# Design review: a minibinder for a YhcH/YjgK/YiaL family protein

The target is a YhcH/YjgK/YiaL family protein.

Target sequence: MILDLLSNAQLYYNQGPLFTKAFEYLSQTDFSKVEKGKYELDGQNLFAIVNEYDTVSPDNEQMESHKKYIDIQYIVAGAERIGHDFLKTQTPSQAYDNEKDFMLWGEKPSFFSVLQQGMFAVFFPHDLHMPNIKIDAPAYVKKVVIKVAVQ

Starting binder sequence: GYISISDILREYRKLYGKGKPKIEFEMALVLADRLPKKYELYPAGGIKAIIIKVDLSPEEIKELAKELAKKLKKAYKEWKKEQEKKKQ

Computed backbone of the complex, before any changes:
């Protein structure tokens, strides 16, 4: 798992050309002008999901993980908490769905981070994460999730 | 256009009031698992943030979210009954 400011993204260009392309897209785009949707950056190897939502209580939320894609989750506006854990010996609460690239985990996060505007997190396949969590009260967030194909 | 599971849940809250967090999470699962296959779903950093591609105008999308919210009430009751049977 990586947690940093977009202004430090060059530290992670050595992860590969898809990461470099992803961070350049994030740096060069005025997301105040981008509508909710899916945007292909490099076919199925790299795409962005732009979304807007209200944050939620962590009560009865579950952690998720992905096998086909690495997540780069970037906060455009607002702030949220993300719950974290590492995959060790846990058993999924919902088995891997190959079509959605998605599985669920019933354990509570071991810790929470706070992501504010201009911050990003990277979630690799072993990074269990519970996103969209309110800080205090439910609040508006605009977020870009870049899906980077596992090579 | 695009509609999120969160948009559908927002319409549900307008129609039927805010539910408990457990119920809203379960409703999100029902939407993710039981929407017709013609709807393409894209994971986007949380089950409620999943977006659904629809070939509709913005006005039609708003009406679709409302219709899906109405159907969700019945679909959730059916899903709940199925979960109770699995415990037997």
């Amino acid at each position: 798992m990586i947690l940093d400011l977009l202004s430090n993204a060059q530290l992670y260009y050595n992860q590969g050309p898809l990461f470099t392309k992803a961070f350049e897209y994030l740096s060069q785009t005025d997301f105040s002008k981008v509508e909710k949707g899916k945007y292909e950056l490099d076919g199925q190897n790299l795409f962005a999901i732009v979304n807007e939502y209200d944050t939620v209580s962590p009560d009865n939320e579950q952690m998720e993980s992905h096998k086909k894609y690495i997540d780069i989750q970037y906060i455009v506006a607002g702030a949220e908490r993300i719950g974290h854990d590492f995959l060790k010996t846990q058993t999924p609460s919902q088995a891997y769905d190959n079509e959605k690239d998605f599985m669920l985990w019933g354990e509570k996060p071991s810790f929470f981070s706070v992501l504010q505007q201009g911050m990003f997190a990277v979630f690799f396949p072993h990074d269990l994460h519970m996103p969209n969590i309110k800080i205090d009260a439910p609040a508006y967030v605009k977020k870009v999730v870049i899906k980077v194909a596992v090579q | 256009g695009y509609i999120s599971i969160s948009d559908i849940l927002r319409e549900y809250r307008k129609l039927y009031g805010k539910g408990k967090p457990k119920i809203e999470f379960e409703m999100a699962l029902v939407l993710a698992d039981r929407l017709p296959k013609k709807y393409e779903l894209y994971p986007a950093g949380g089950i409620k943030a999943i977006i659904i591609k629809v070939d509709l105008s913005p006005e039609e999308i708003k009406e679709l979210a409302k219709e899906l919210a109405k159907k969700l009430k019945k679909a959730y009751k059916e899903w709940k009954k199925e979960q109770e049977k699995k415990k037997q």

All structures and outcomes here are computed predictions, not laboratory measurements.

## Helix 2 and the binding loop

Set against the starting design, which is the initial reference, the F25K variant is predicted to bind less well. F25, on binder helix 2, rests against target E61 and Q62. Lysine might seem a natural partner for the glutamate, but the variant has no reliably modelled binding position. The site probably values a broad ring surface more than a complementary charge.

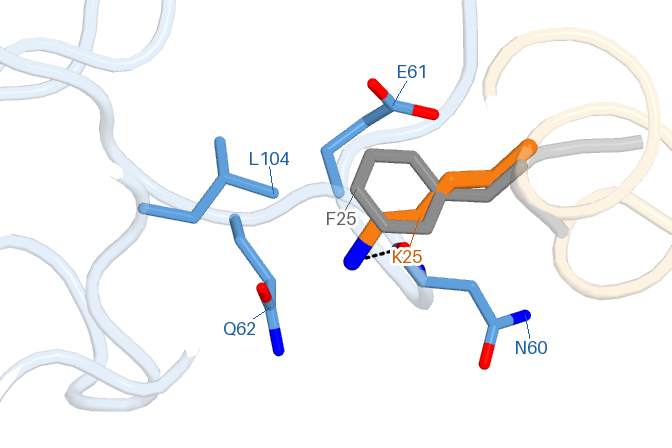
F25K, with the old side chain in gray, the new one in orange and target N60, E61, Q62 and L104 in blue. These views use one predicted model apiece and draw its polar contacts as dashes; some don't hold up in repeat predictions, and the text doesn't count them.

In predicted binding, the loop swap A49G is neither a gain nor a loss, so the reference keeps alanine. Both residues hydrogen-bond to target N51 through the backbone, which may explain why the methyl group is dispensable. Binder A44 also picks up a contact with target V145, without net benefit.

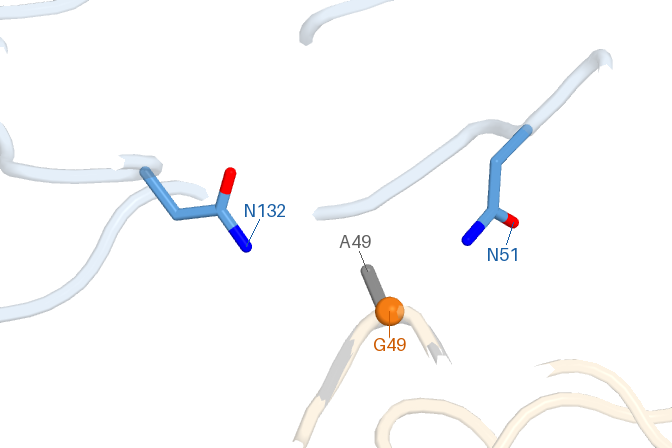
A49G beside target N51 and N132.

## Strand 1 and the loop proline

The computed outcome for S4H against the reference is strongly negative for binding. S4, on binder strand 1, only grazes target K36 and N51, yet with histidine no dependable complex emerges. A lightly touching residue need not have room to grow, and the ring may simply be too large here.

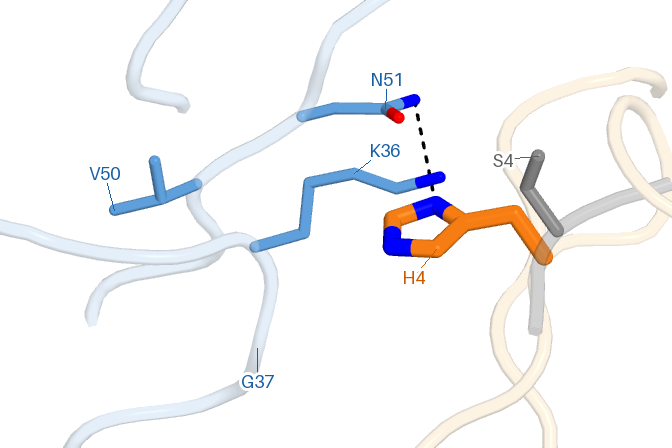
S4H near target K36, G37, V50 and N51.

Variant P43Q shows a large loss in predicted affinity. The binder's loop proline lies against target K147, whereas the glutamine variant cannot be placed with confidence. Proline restricts the backbone, so the swap plausibly costs the loop its shape as well as a packing contact.

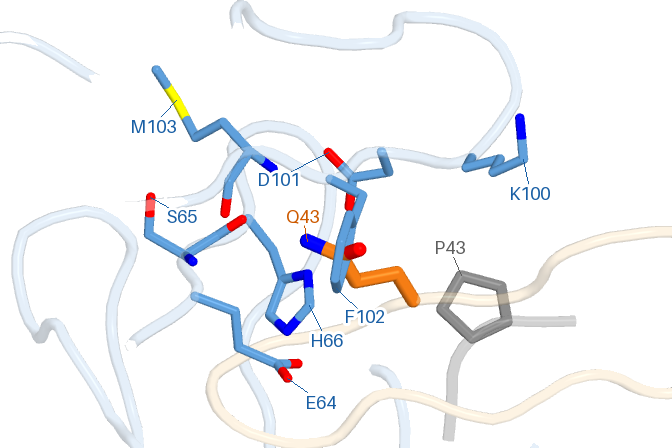
P43Q laid onto the reference pose, with target residues including E64, H66, K100 and F102.

## In and around helix 2

The modelled interface of F25Y is likely worse than that of the reference. Tyrosine still meets target E61 and Q62, but binder P21 loses its contact with target D59. The added hydroxyl may shift how helix 2 sits. Together with F25K, this suggests a preference for a wholly nonpolar ring, and F25 stays.

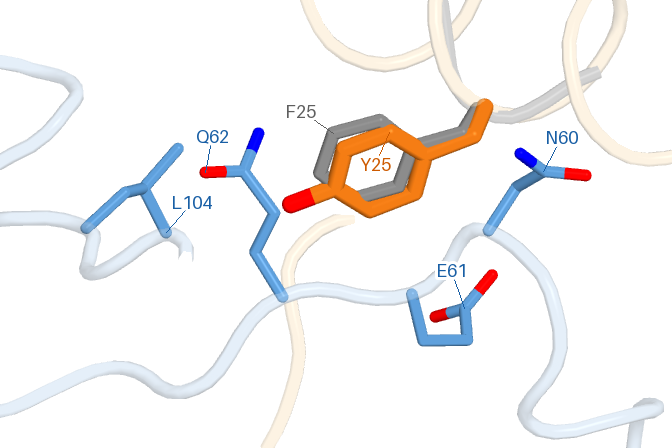
F25Y with target N60, E61, Q62 and L104.

The predicted interaction with the target is essentially unaffected by G19H. Neither glycine nor histidine makes a lasting target contact from this binder loop position, which fits the neutral result. The swap is not carried forward.

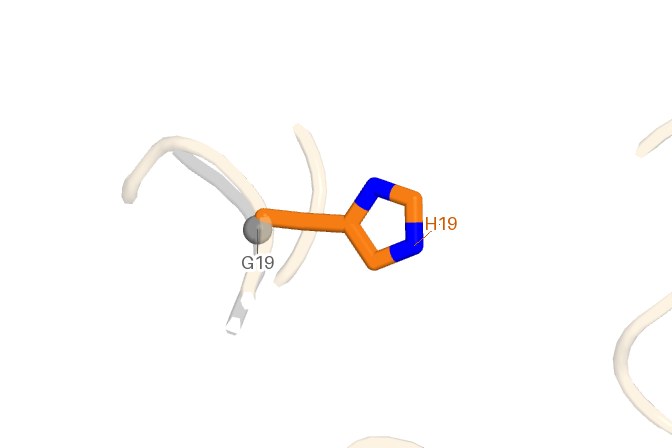
G19H, with no target residue close enough to be drawn.

## The binding loop and strand 1

Compared with the reference, the Y42H variant is about equal in predicted binding. Y42, in the binder loop, leans on target K38 and I49. Histidine gives up I49 but stays against K38 and adds a hydrogen bond to it. The polar gain may offset the lost hydrophobic contact, and the reference retains tyrosine.

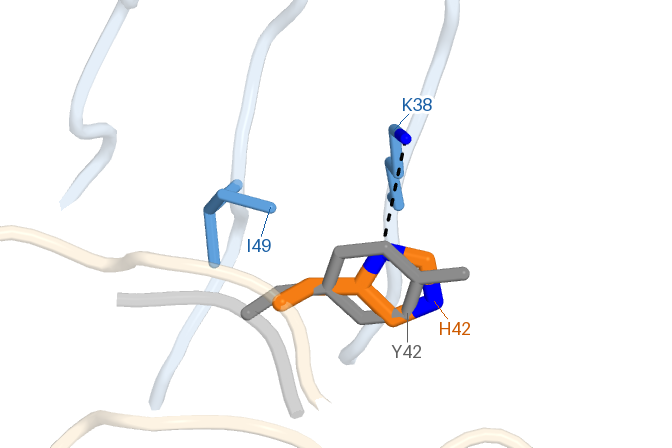
Y42H beside target K38 and I49.

For modelled binding, G45R is a large step backward. The backbone of binder G45 hydrogen-bonds to target K143, and with arginine the binder has no convincing placement. Glycine lets a backbone approach closely, so a long side chain probably crowds the site while bringing positive charge near the lysine.

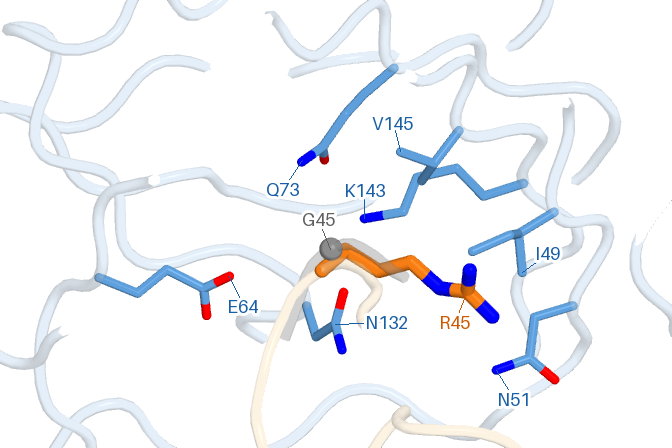
G45R among target residues including E64, Q73, N132, K143 and V145.

Computed against the reference, Y2Q comes out sharply negative for binding. Y2, on binder strand 1, covers target G37 and K38, while the glutamine variant yields no trustworthy pose. A flat ring can lie over the backbone that a glycine leaves exposed, and a flexible amide is probably a poor substitute.

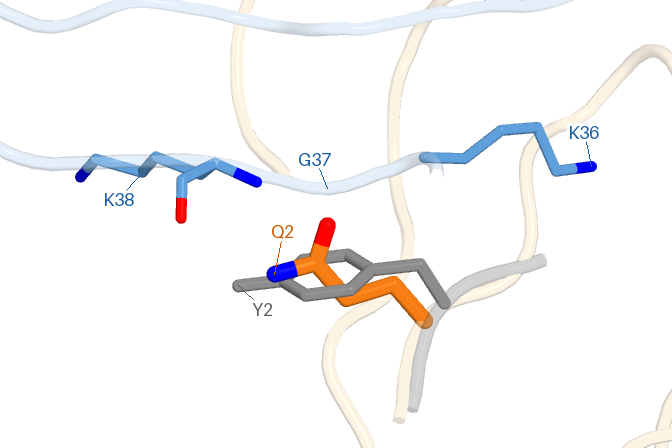
Y2Q next to target K36, G37 and K38.

## The loop near target E61 and E64

Variant G46L brings no real change in expected affinity. Binder G46 makes a backbone hydrogen bond to target E64, which leucine trades for packing against target E61, P131 and N132. Elsewhere, binder Y2 gains a hydrogen bond to the target K38 backbone and binder I47 reaches target L104, while binder P21 leaves target D59. These changes appear to cancel, and the swap is not kept.

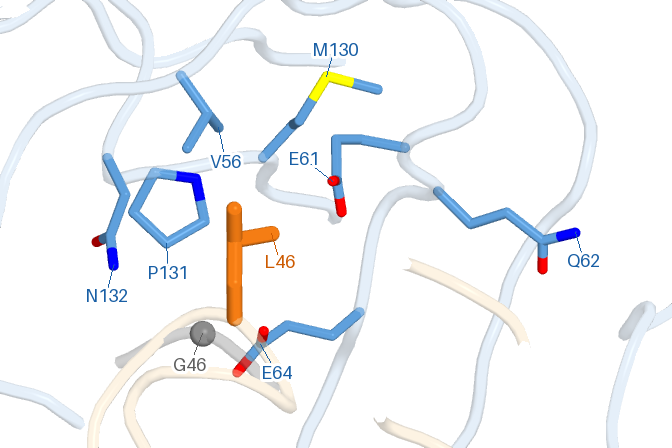
G46L with target residues including E61, E64, P131 and N132.

The predicted interface of K48H is likely better than that of the reference. Binder K48 forms a salt bridge with target E61. Histidine holds the same partner through a hydrogen bond and also rests on target V56.

Binder helix 1 gains contacts too: S6 packs against target Y53 and hydrogen-bonds to the backbone of target D54, and R13 forms a salt bridge with that aspartate. In exchange, binder Y2, G46 and I47 lose their contacts with target K38, E64 and F102, respectively. The benefit may therefore come from a reseating of the binder as well as from the ring itself. This variant becomes the reference.

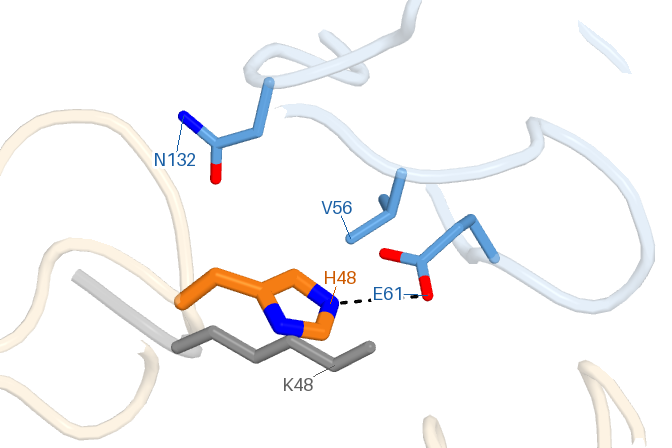
K48H with target V56, E61 and N132.

With I47Y added to the new reference, the predicted interaction suffers. Binder I47 only brushes target E61, E64 and N132, whereas tyrosine hydrogen-bonds to target Q94 and lies against F102 and L104. Binder D33 also gains a salt bridge with target K100, and binder G46 regains its bond to target E64. However, binder G45 loses its backbone hydrogen bond to target K143. The larger ring may pull the loop off an anchor worth more than the new contacts, and the swap is dropped.

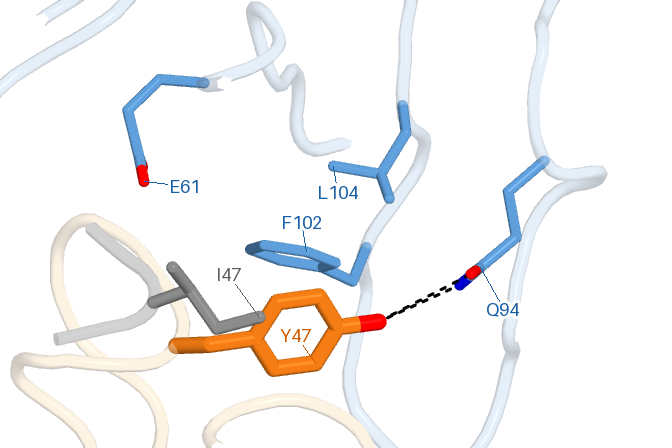
I47Y with target E61, Q94, F102 and L104.

## The loop and strand 2 around target N51 and N132

Set against the reference, the I50L variant is predicted to bind more weakly. Either side chain at this binder loop position only skims target N51, so the local contacts do not explain the result. Farther along the loop, binder P43 and A44 lose their packing with target K100 and V145, while binder G46 and I47 recover contacts with target E64 and F102. Isoleucine's branch near the backbone may help set the loop's shape, and I50 is retained.

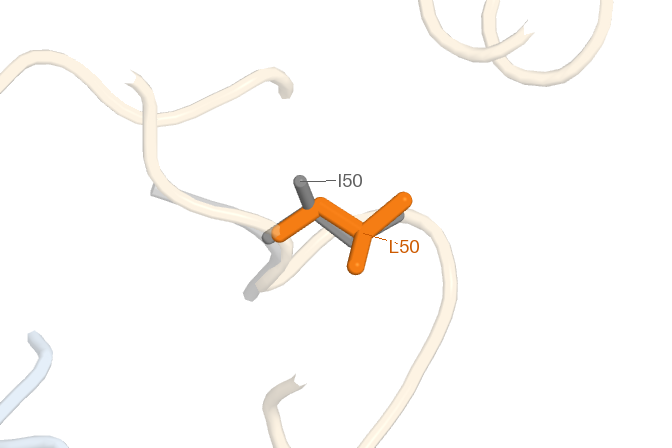
I50L, with no target residue near enough to be shown.

In predicted binding, A49H is a major step down from the reference. Binder A49 sits against target N51 and Y53 and bonds to N51 through its backbone. Histidine keeps that bond and the Y53 contact, and exchanges the N51 packing for packing and a hydrogen bond with target N132.

Elsewhere, binder S6 loses both its contacts, with target Y53 and D54. Binder Y2 shifts from target K36 to K38, and binder I47 returns to target F102. Since glycine is tolerated at position 49 in the starting design, bulk is the likely problem, perhaps because it holds helix 1 away from the target. The reference stands.

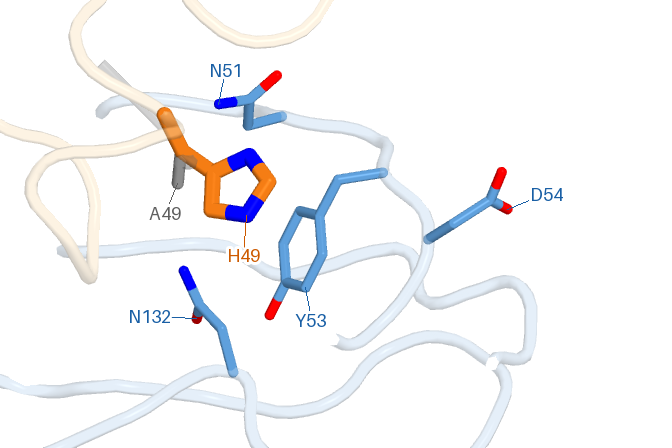
A49H with target N51, Y53, D54 and N132.

The computed outcome for I51L is positive for binding. On binder strand 2, both residues nestle against target K36, G37, I49 and N51, so the contacts offer no explanation. Leucine's different branching may simply fit the same surface better. The swap joins K48H in the reference.

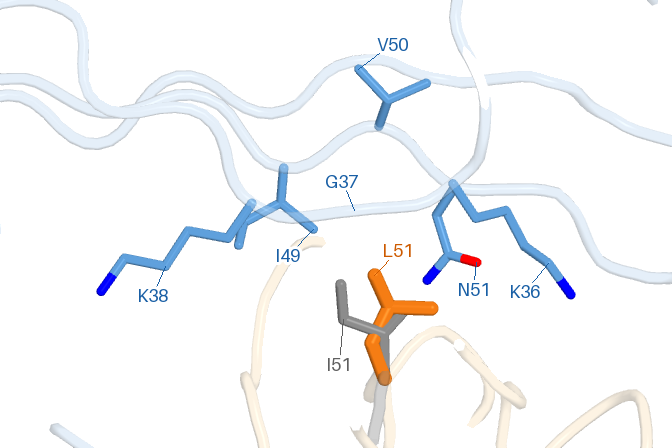
I51L with target residues including K36, G37, I49 and N51.

Variant I47L shows a gain in predicted affinity and is carried forward. Binder I47 lightly touches target E61, E64 and N132, and leucine grazes only the latter two. Packing against target N51 is gained by binder A49 and lost by binder L51. With so little direct contact, the effect is probably indirect: leucine may let the loop settle, where the larger tyrosine seems to displace it.

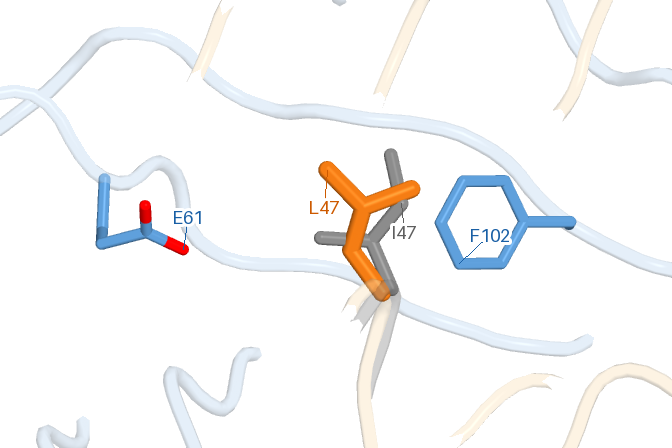
I47L near target E61 and F102.

## What the target wants from a binder

The best design carries I47L, K48H and I51L, and is predicted to bind far better than the starting design, with a confidently modelled interface.

Final binder sequence: GYISISDILREYRKLYGKGKPKIEFEMALVLADRLPKKYELYPAGGLHAILIKVDLSPEEIKELAKELAKKLKKAYKEWKKEQEKKKQ

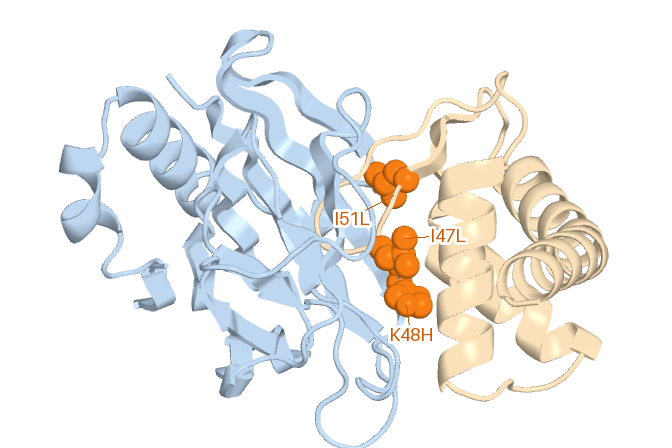
The whole final complex, with the target in pale blue, the binder in pale orange and the side chains that differ from the start as orange spheres.

The predictions favor a binder loop that brings its backbone close to the target. That means glycine at 45, bonding to target N132 and K143, and a small residue at 49, bonding to target N51. Binder P43 and A44 support this stretch, the first against target K100 and the second against I49 and V145. Histidine is preferred over lysine at 48, where it both covers target V56 and bonds to E61. Aliphatic shape matters position by position, with leucine favored at 47 and 51 but isoleucine at 50.

Outside the loop, the favored binder has tyrosine at 2 over target K36 and G37, and phenylalanine at 25 against target N60, E61 and Q62. Binder S4 hydrogen-bonds to the backbone of target E52. Helix 1 contributes S6 against target Y53 and D54, along with salt bridges from D7 to target K36 and from R10 and R13 to target D54, though no swap tests these helix positions directly.

The predictions argue against bulky side chains at binder positions 4, 45 and 49, glutamine in place of Y2 or P43, more polar residues at 25, and tyrosine at 47. Positions 19, 42 and 46 each tolerate the one swap tried, without benefit. Extra contacts at a swapped residue are a poor guide to predicted affinity here, especially when hydrogen bonds elsewhere in the interface are lost.